# Mutating a nanobody against a Sutterella wadsworthensis response regulator

The target was a response regulator transcription factor from Sutterella wadsworthensis, possibly just one domain of it.

Target sequence: MTAKPLIRIVDDDEALTASSAMLLEAMGWDVAVWHSGGAFLDEADLMRPGCLVLDVRMPGLTGLDVQAELERRGSNLPILFLSAHGSHSDGCACHAPRRSRLSRKTR

Starting nanobody: QVQLQESGGGLVQPGGSLRLSCAASGSTSNIFVMGWYRQAPGKQRELVAAIARSGGTIYADSVKGRFTISRDNAKNTVYLQMNSLKPEDTAVYYCTALARGAVGGYWGQGTQVTVSS

Co-folded model of the target and the binder:
Amino acid sequence: MTAKPLIRIVDDDEALTASSAMLLEAMGWDVAVWHSGGAFLDEADLMRPGCLVLDVRMPGLTGLDVQAELERRGSNLPILFLSAHGSHSDGCACHAPRRSRLSRKTR
Amino acid sequence: QVQLQESGGGLVQPGGSLRLSCAASGSTSNIFVMGWYRQAPGKQRELVAAIARSGGTIYADSVKGRFTISRDNAKNTVYLQMNSLKPEDTAVYYCTALARGAVGGYWGQGTQVTVSS
């Protein structure tokens, strides 16, 4: 284990990302936040191991637009999508929440 | 590129009060949340309180009703008013700030709060 995993959060909701990032950092995770897909794609280090927590519905580039661009760049960064229904992630692998030691939830 | 300057720690008796301050300087435009963690000897650090730029607040259950976080928009400064202090509040308190795009938070040097008779 040479690098601590990085949780990347991309979501335009400042209050939600503030609470999520502070809580994840309290649990010991390294976290980085962007409030738009464009800023993320322009600035993020995609090489460090970890994951991407990605809001589906954002102004400008959507979560699916970001996913498509990451695929075009050849990134294998795992993506956890957040939707307006947040609590329904266990029915689709693209929605499943993840923790460092947890199993995925699927429907 | 963000510096955090903490103040206000010290020694206080149980039941007393302290007010911590943390001023942010440097490239502060991307800061979207500021807050406080604490770490007591031999324990993991824990979130105490945070306040988002939008005004939303978070408190640890152990401090709700006793601690109040607030923000001075003009000074890029957050305050933690700590009332009804208990010995278990004894810890080093770290101001933190999260900025868009930064990996992890910026941290102050820490200020000691000791609650002891």

The site spanned a helix, from E14 to E25, and a strand, from V31 to W34, with L6, D30, H35 and E43 nearby. The nanobody began with CDR1, CDR2 and some framework against the helix and CDR3 along the strand. Numbering is sequential along each chain and follows no antibody scheme.

All structures and binding outcomes here were computed, not measured. Each candidate was made from the best design so far, the incumbent, and compared with it. Mutations always refer to the nanobody.

## A102W

A102, in CDR3, only grazed the target's V31 and A32. Given A102W, the candidate was expected to fall far short of the incumbent in binding, and it could not be placed reliably on the target. Tryptophan may have been too bulky for this stretch of loop.

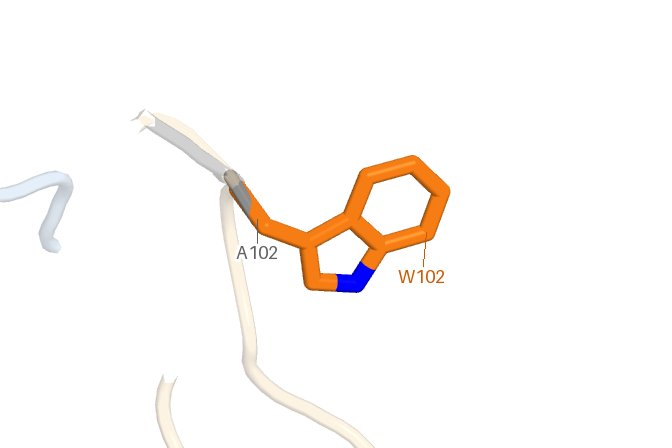
A102W, with no target residue near enough to draw; close-ups show the old side chain in gray, the new in orange and target residues in blue. Dashes in these pictures mark polar contacts in a single prediction; a bond that most other predictions lack is treated as absent in the text.

## G104R

G104, in CDR3, made a backbone-to-backbone hydrogen bond with the target's V31. G104R made for a worse predicted binder. The arginine formed a salt bridge with the target's D30, but lay near the like charge of K4, and the backbone bond disappeared. Glycine's conformational freedom probably helped that bond form.

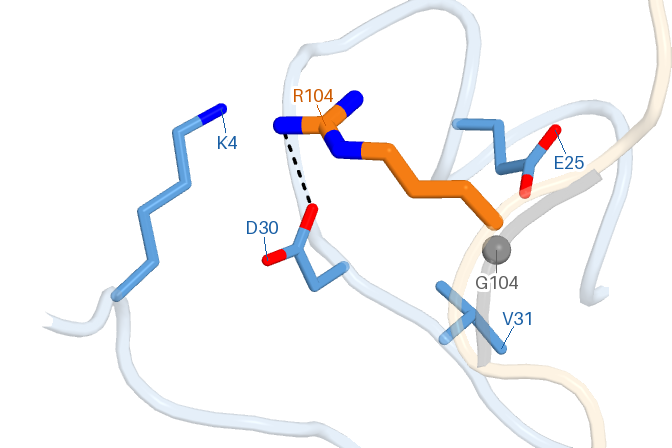
G104R with target residues K4, E25, D30 and V31.

## A50W

A50, in CDR2, rested against M22 on the target helix. With A50W, predicted affinity fell sharply, and no dependable binding mode emerged. A methyl group already reached the methionine, so an indole ring likely had no room.

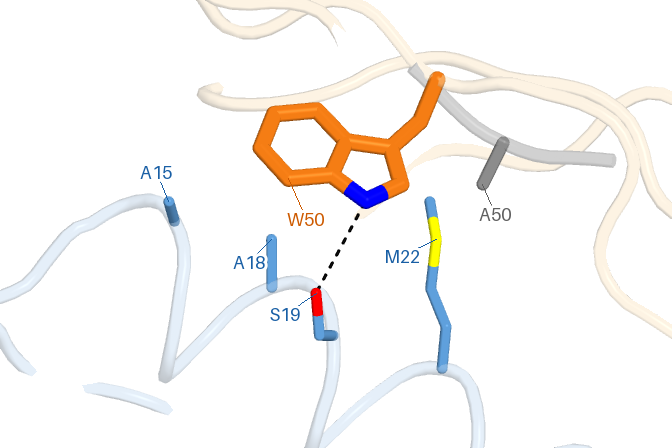
A50W with target residues A15, A18, S19 and M22.

## V103F

V103, in CDR3, leaned on the target's L6. Given V103F, the candidate was expected to bind far less well than the incumbent. The ring touched L6 and D30, and the nanobody's I58 and L98 picked up contacts, but G104 lost its backbone bond to the target's V31. The larger side chain seemed to pry the loop from the strand.

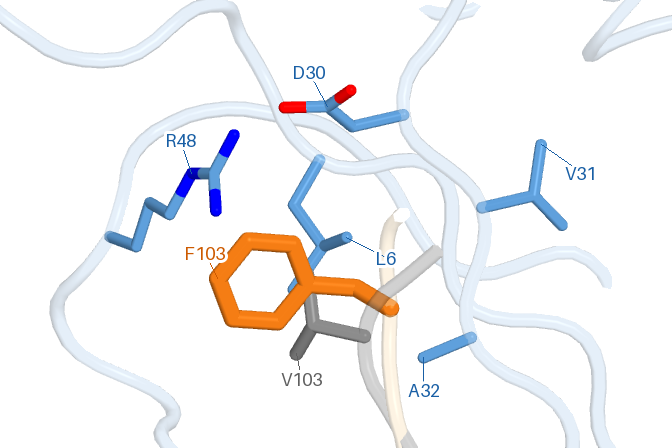
V103F with target residues L6, D30, V31, A32 and R48.

## F32W, I58K, L98I and G104D

In CDR1, F32 lay against the target's E14, A18, V33 and H35. I58, in CDR2, met target S19, while in CDR3 L98 met A21 and M22, and G104 bonded to V31. Together, F32W, I58K, L98I and G104D made for a far worse predicted binder, with no trustworthy placement. The damage could not be assigned to any one mutation.

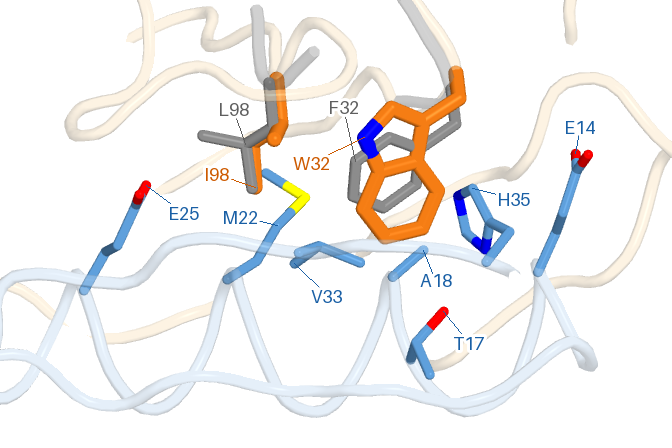
F32W and L98I with target residues including E14, A18, M22, E25 and H35.

## V103I

V103 still sat against the target's L6. With V103I, predicted affinity held about level, and the incumbent stayed. Isoleucine kept L6 and reached D30 without costing the neighbouring backbone bond. The position apparently accepted an extra carbon more easily than a ring.

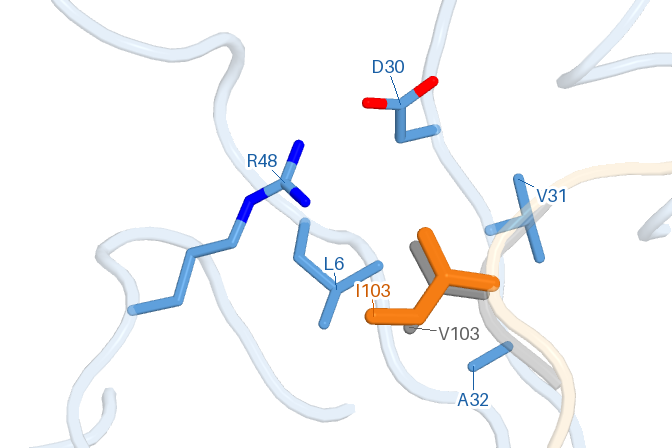
V103I with target residues L6, D30, V31, A32 and R48.

## L98H

L98 made nonpolar contact with the target's A21 and M22. Given L98H, the candidate was expected to surpass the incumbent, and it took its place. Histidine gave up M22, kept A21, and both touched and hydrogen-bonded to E25. A donor probably suited the nearby carboxylate better than a hydrocarbon did.

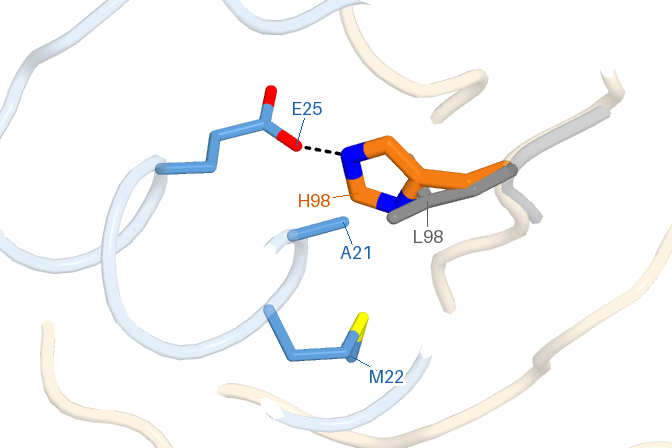
L98H with target residues A21, M22 and E25.

## V33T

The nanobody's V33, in CDR1, touched A18 and M22 on the target helix. V33T made for a worse predicted binder. Threonine kept only A18, and although the nanobody's A52 gained target E14, its F32 lost T17 and framework Y37 lost A26. Swapping a methyl for a hydroxyl likely fitted this nonpolar patch poorly.

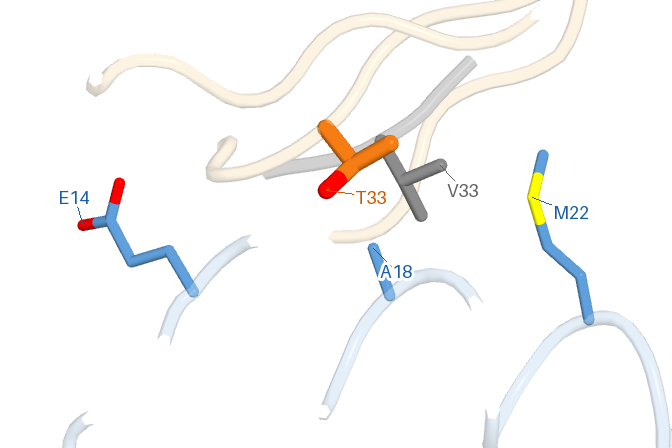
Nanobody V33T with target residues E14, A18 and M22.

## N30R

N30, in CDR1, had no lasting contact with the target. With N30R, predicted affinity rose, and the mutation was carried forward. Arginine formed a salt bridge with the target's E43, and the nanobody's S54 gained a hydrogen bond to E14. A long, positive side chain could apparently reach an acid that asparagine could not.

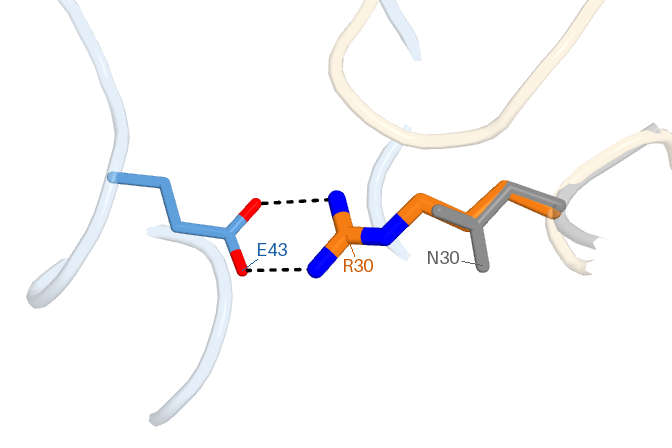
N30R with target residue E43.

## F32V, A52F, R53F and R100Y

F32 now touched the target's E14, T17, A18, V33 and H35. In CDR2, A52 brushed target E14, A15 and A18, and R53 brushed E14, while R100 in CDR3 lay against H35. Given F32V, A52F, R53F and R100Y, the candidate was expected to fall far below the incumbent, and its position on the target was uncertain. Shrinking F32, crowding the helix or removing positive charge could each have contributed.

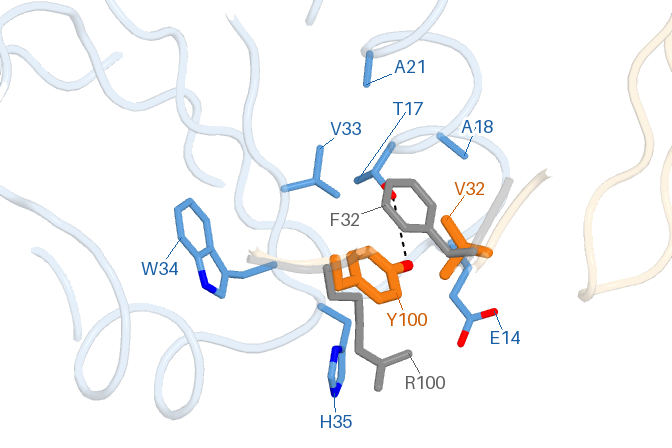
F32V and R100Y with target residues including E14, A18, V33, W34 and H35.

## A52V, H98K, A102T and G105S

A52 skimmed the start of the target helix, and A102 skimmed the strand. H98 touched the target's A21 and bonded to E25, as did the backbone of G105 to that same glutamate. A52V, H98K, A102T and G105S made for a better predicted binder, which became the incumbent.

V52 settled against the target's E14 and A15. K98 kept A21, formed a salt bridge with E25 and hydrogen-bonded to the V31 backbone. S105 also bonded to E25, while T102 remained peripheral. The nanobody's F32 lost E14 and T17, and its Y37 lost a bond to the M22 backbone. Better pairing with E25 and closer helix packing plausibly outweighed those losses, but no mutation could claim the gain alone.

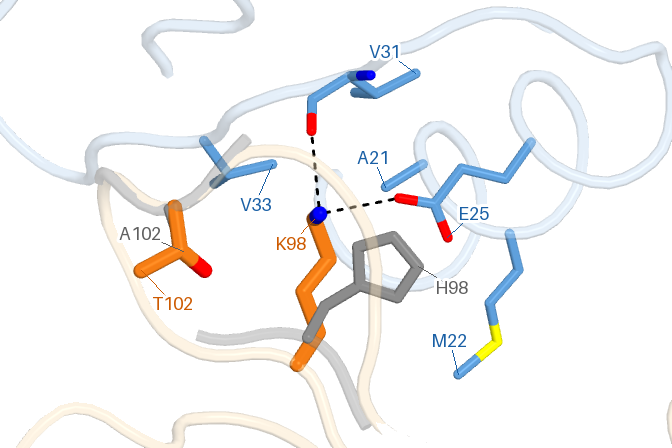
H98K and A102T with target residues A21, M22, E25, V31 and V33.

## G101F

The backbone of G101, in CDR3, hydrogen-bonded to that of the target's V33. With G101F, predicted affinity fell. The bond survived and the ring added contacts with the target's W34 and A39, so the contacts did not explain the decline. The loop may have needed glycine's flexibility.

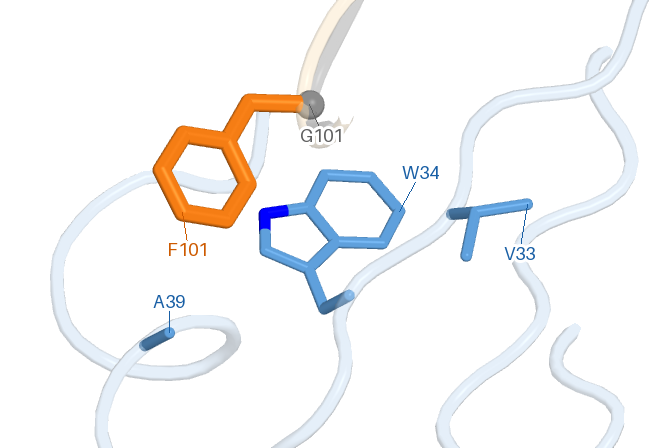
G101F with target residues V33, W34 and A39.

## F32P

F32 spanned helix and strand, touching the target's A18, V33 and H35. Given F32P, the candidate was expected to trail the incumbent by a wide margin. Proline merely grazed target E14. The nanobody's S54 lost its bonds to E14, and R30 lost its salt bridge to E43, which R100 took up. Removing the ring and constraining the backbone probably unsettled the surrounding loops.

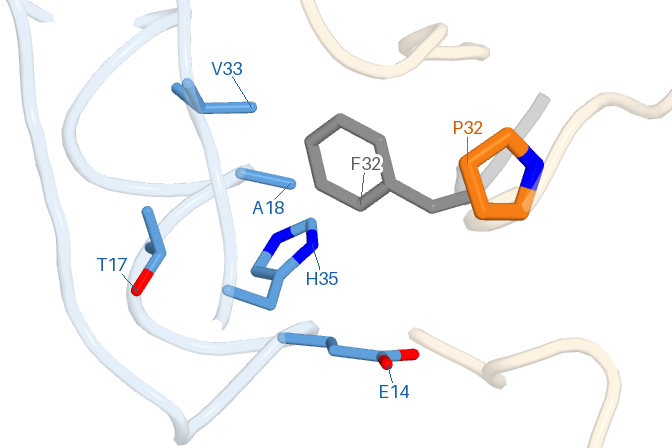
F32P with target residues E14, T17, A18, V33 and H35.

## R30S, V33A, V52A and V103P

R30 paired with the target's E43, and the nanobody's V33 touched A18. V52 met target E14 and A15, and V103 met L6 and D30. R30S, V33A, V52A and V103P made for a worse predicted binder.

S30 lost the salt bridge, A33 kept target A18, A52 kept only A15, and P103 touched L6 and A32. The nanobody's F32 and Y37 regained some helix contacts, but A50 lost M22. The missing salt bridge was a plausible cause, though it was not isolated.

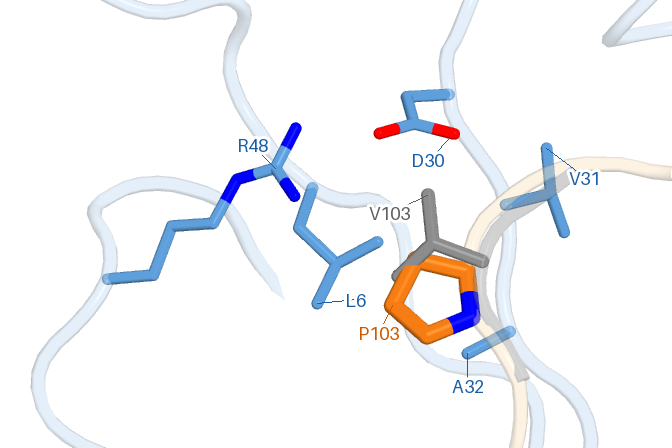
V103P with target residues L6, D30, V31, A32 and R48.

## V33A, A50V, V52E and R53H

All these positions faced the target helix: the nanobody's V33 at A18, A50 at M22, V52 at E14 and A15, and R53 in a salt bridge with E14. With V33A, A50V, V52E and R53H, predicted affinity fell steeply.

A33 and V50 kept their partners, but E52 put a negative charge beside the target's E14, and H53 scarcely reached it. The framework gained helix contacts while K98 lost target A21. Trading attraction for repulsion at E14 was the likeliest explanation, although the other mutations may have mattered.

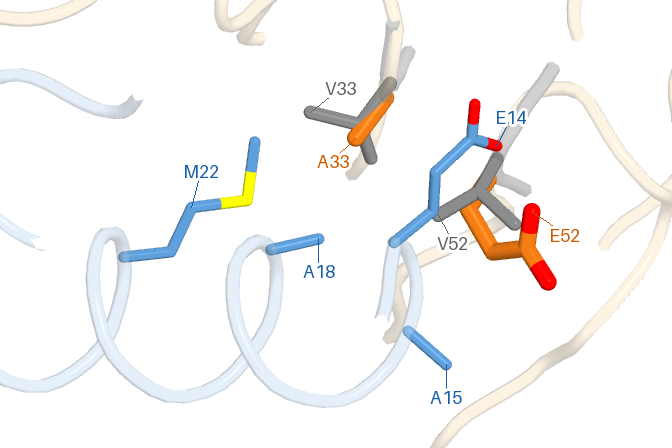
V52E and V33A with target residues E14, A15, A18 and M22.

## I58V

I58 rested on the target's S19. Given I58V, the candidate was expected to roughly equal the incumbent, which was retained. Valine lost S19 and only brushed M22, suggesting that the original contact contributed little.

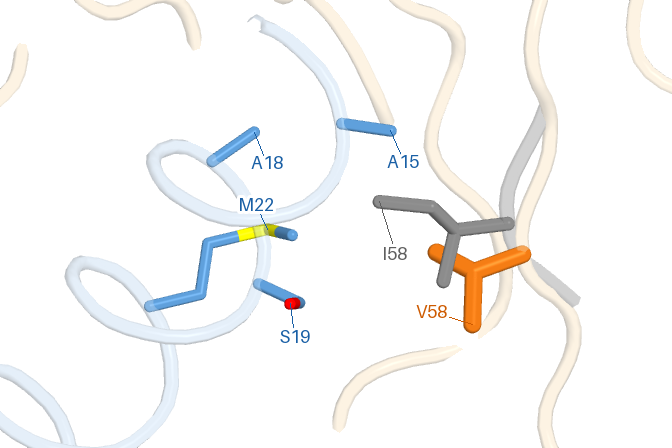
I58V with target residues A15, A18, S19 and M22.

## I58F

The same isoleucine, against target S19, was next changed to phenylalanine. I58F made for an essentially unchanged predicted binder and was not kept. The ring spread over the target's A15, A18, S19 and M22, yet the broader contact brought no evident benefit.

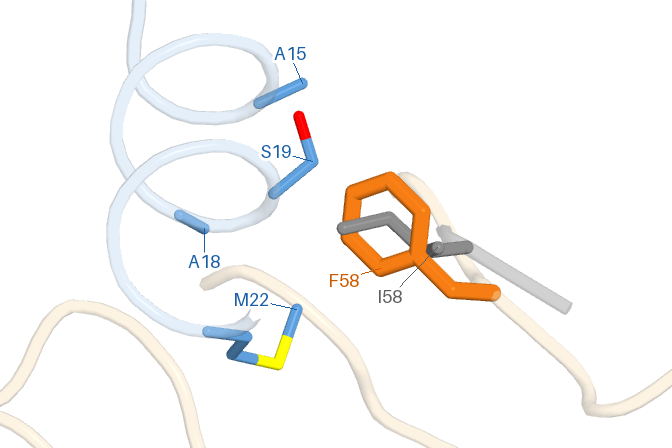
I58F with target residues A15, A18, S19 and M22.

## K98D

K98 touched the target's A21, paired with E25 and bonded to the V31 backbone. With K98D, predicted affinity fell. Aspartate lost all these interactions and placed its negative charge near E25. Together with the histidine result, this suggested that the position favored a donor, perhaps ideally a positive one.

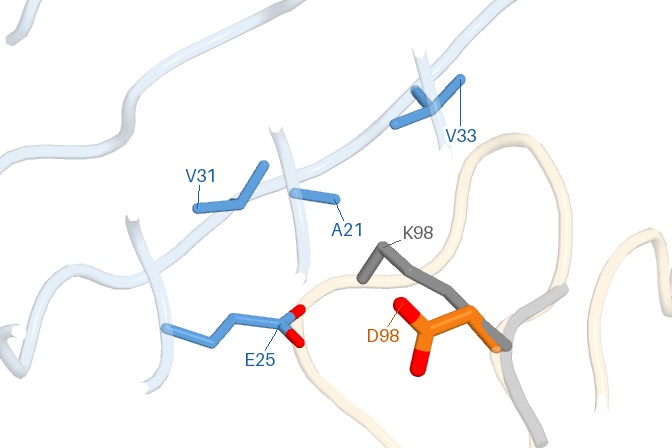
K98D with target residues A21, E25, V31 and V33.

## I58S

I58 remained in contact with the target's S19. Given I58S, the candidate was expected to bind about as well as the incumbent, which stayed. Serine made no persistent contact, and the nanobody's V52 lost target A15. With small, branched and aromatic residues all faring alike, position 58 appeared to carry little of the interface.

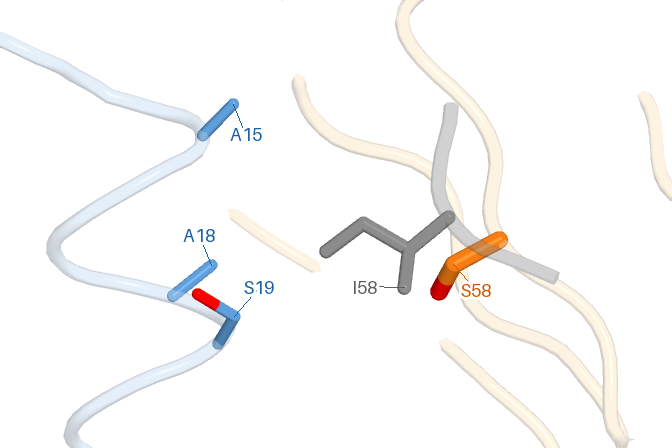
I58S with target residues A15, A18 and S19.

## What this target wants from a binder

The best design carried N30R, A52V, L98K (by way of histidine), A102T and G105S. It was predicted to bind far better than the starting nanobody, with a confidently modelled interface.

Final nanobody: QVQLQESGGGLVQPGGSLRLSCAASGSTSRIFVMGWYRQAPGKQRELVAAIVRSGGTIYADSVKGRFTISRDNAKNTVYLQMNSLKPEDTAVYYCTAKARGTVGSYWGQGTQVTVSS

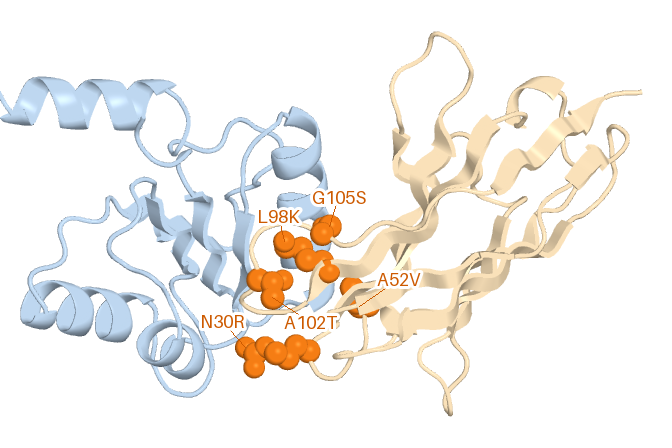
The final complex, with the target in pale blue, the nanobody in pale orange and side chains that differ from the start as orange spheres.

The predictions favored positive side chains and donors facing the target's glutamates: R30 at E43, K98 and S105 at E25, and R53 and S54 at E14. Of these, R30 had the most direct support, since S105 arrived in a group and R53 and S54 were never changed alone.

Between those charges, they favored close nonpolar packing, with phenylalanine at nanobody position 32, valine at 33 and a small residue at 50. Valine at 52 fitted too, though its own contribution was not isolated. Along the target strand, they favored glycines at 101 and 104, bonded backbone to backbone with the target's V33 and V31, and valine or isoleucine at 103 against L6. Position 58 was permissive.

The predictions argued against aromatic bulk at nanobody positions 50 and 101 to 103, proline at 32, threonine at 33 and arginine at 104. They also disfavored an acid at 98, and probably at 52, where it would face a target glutamate.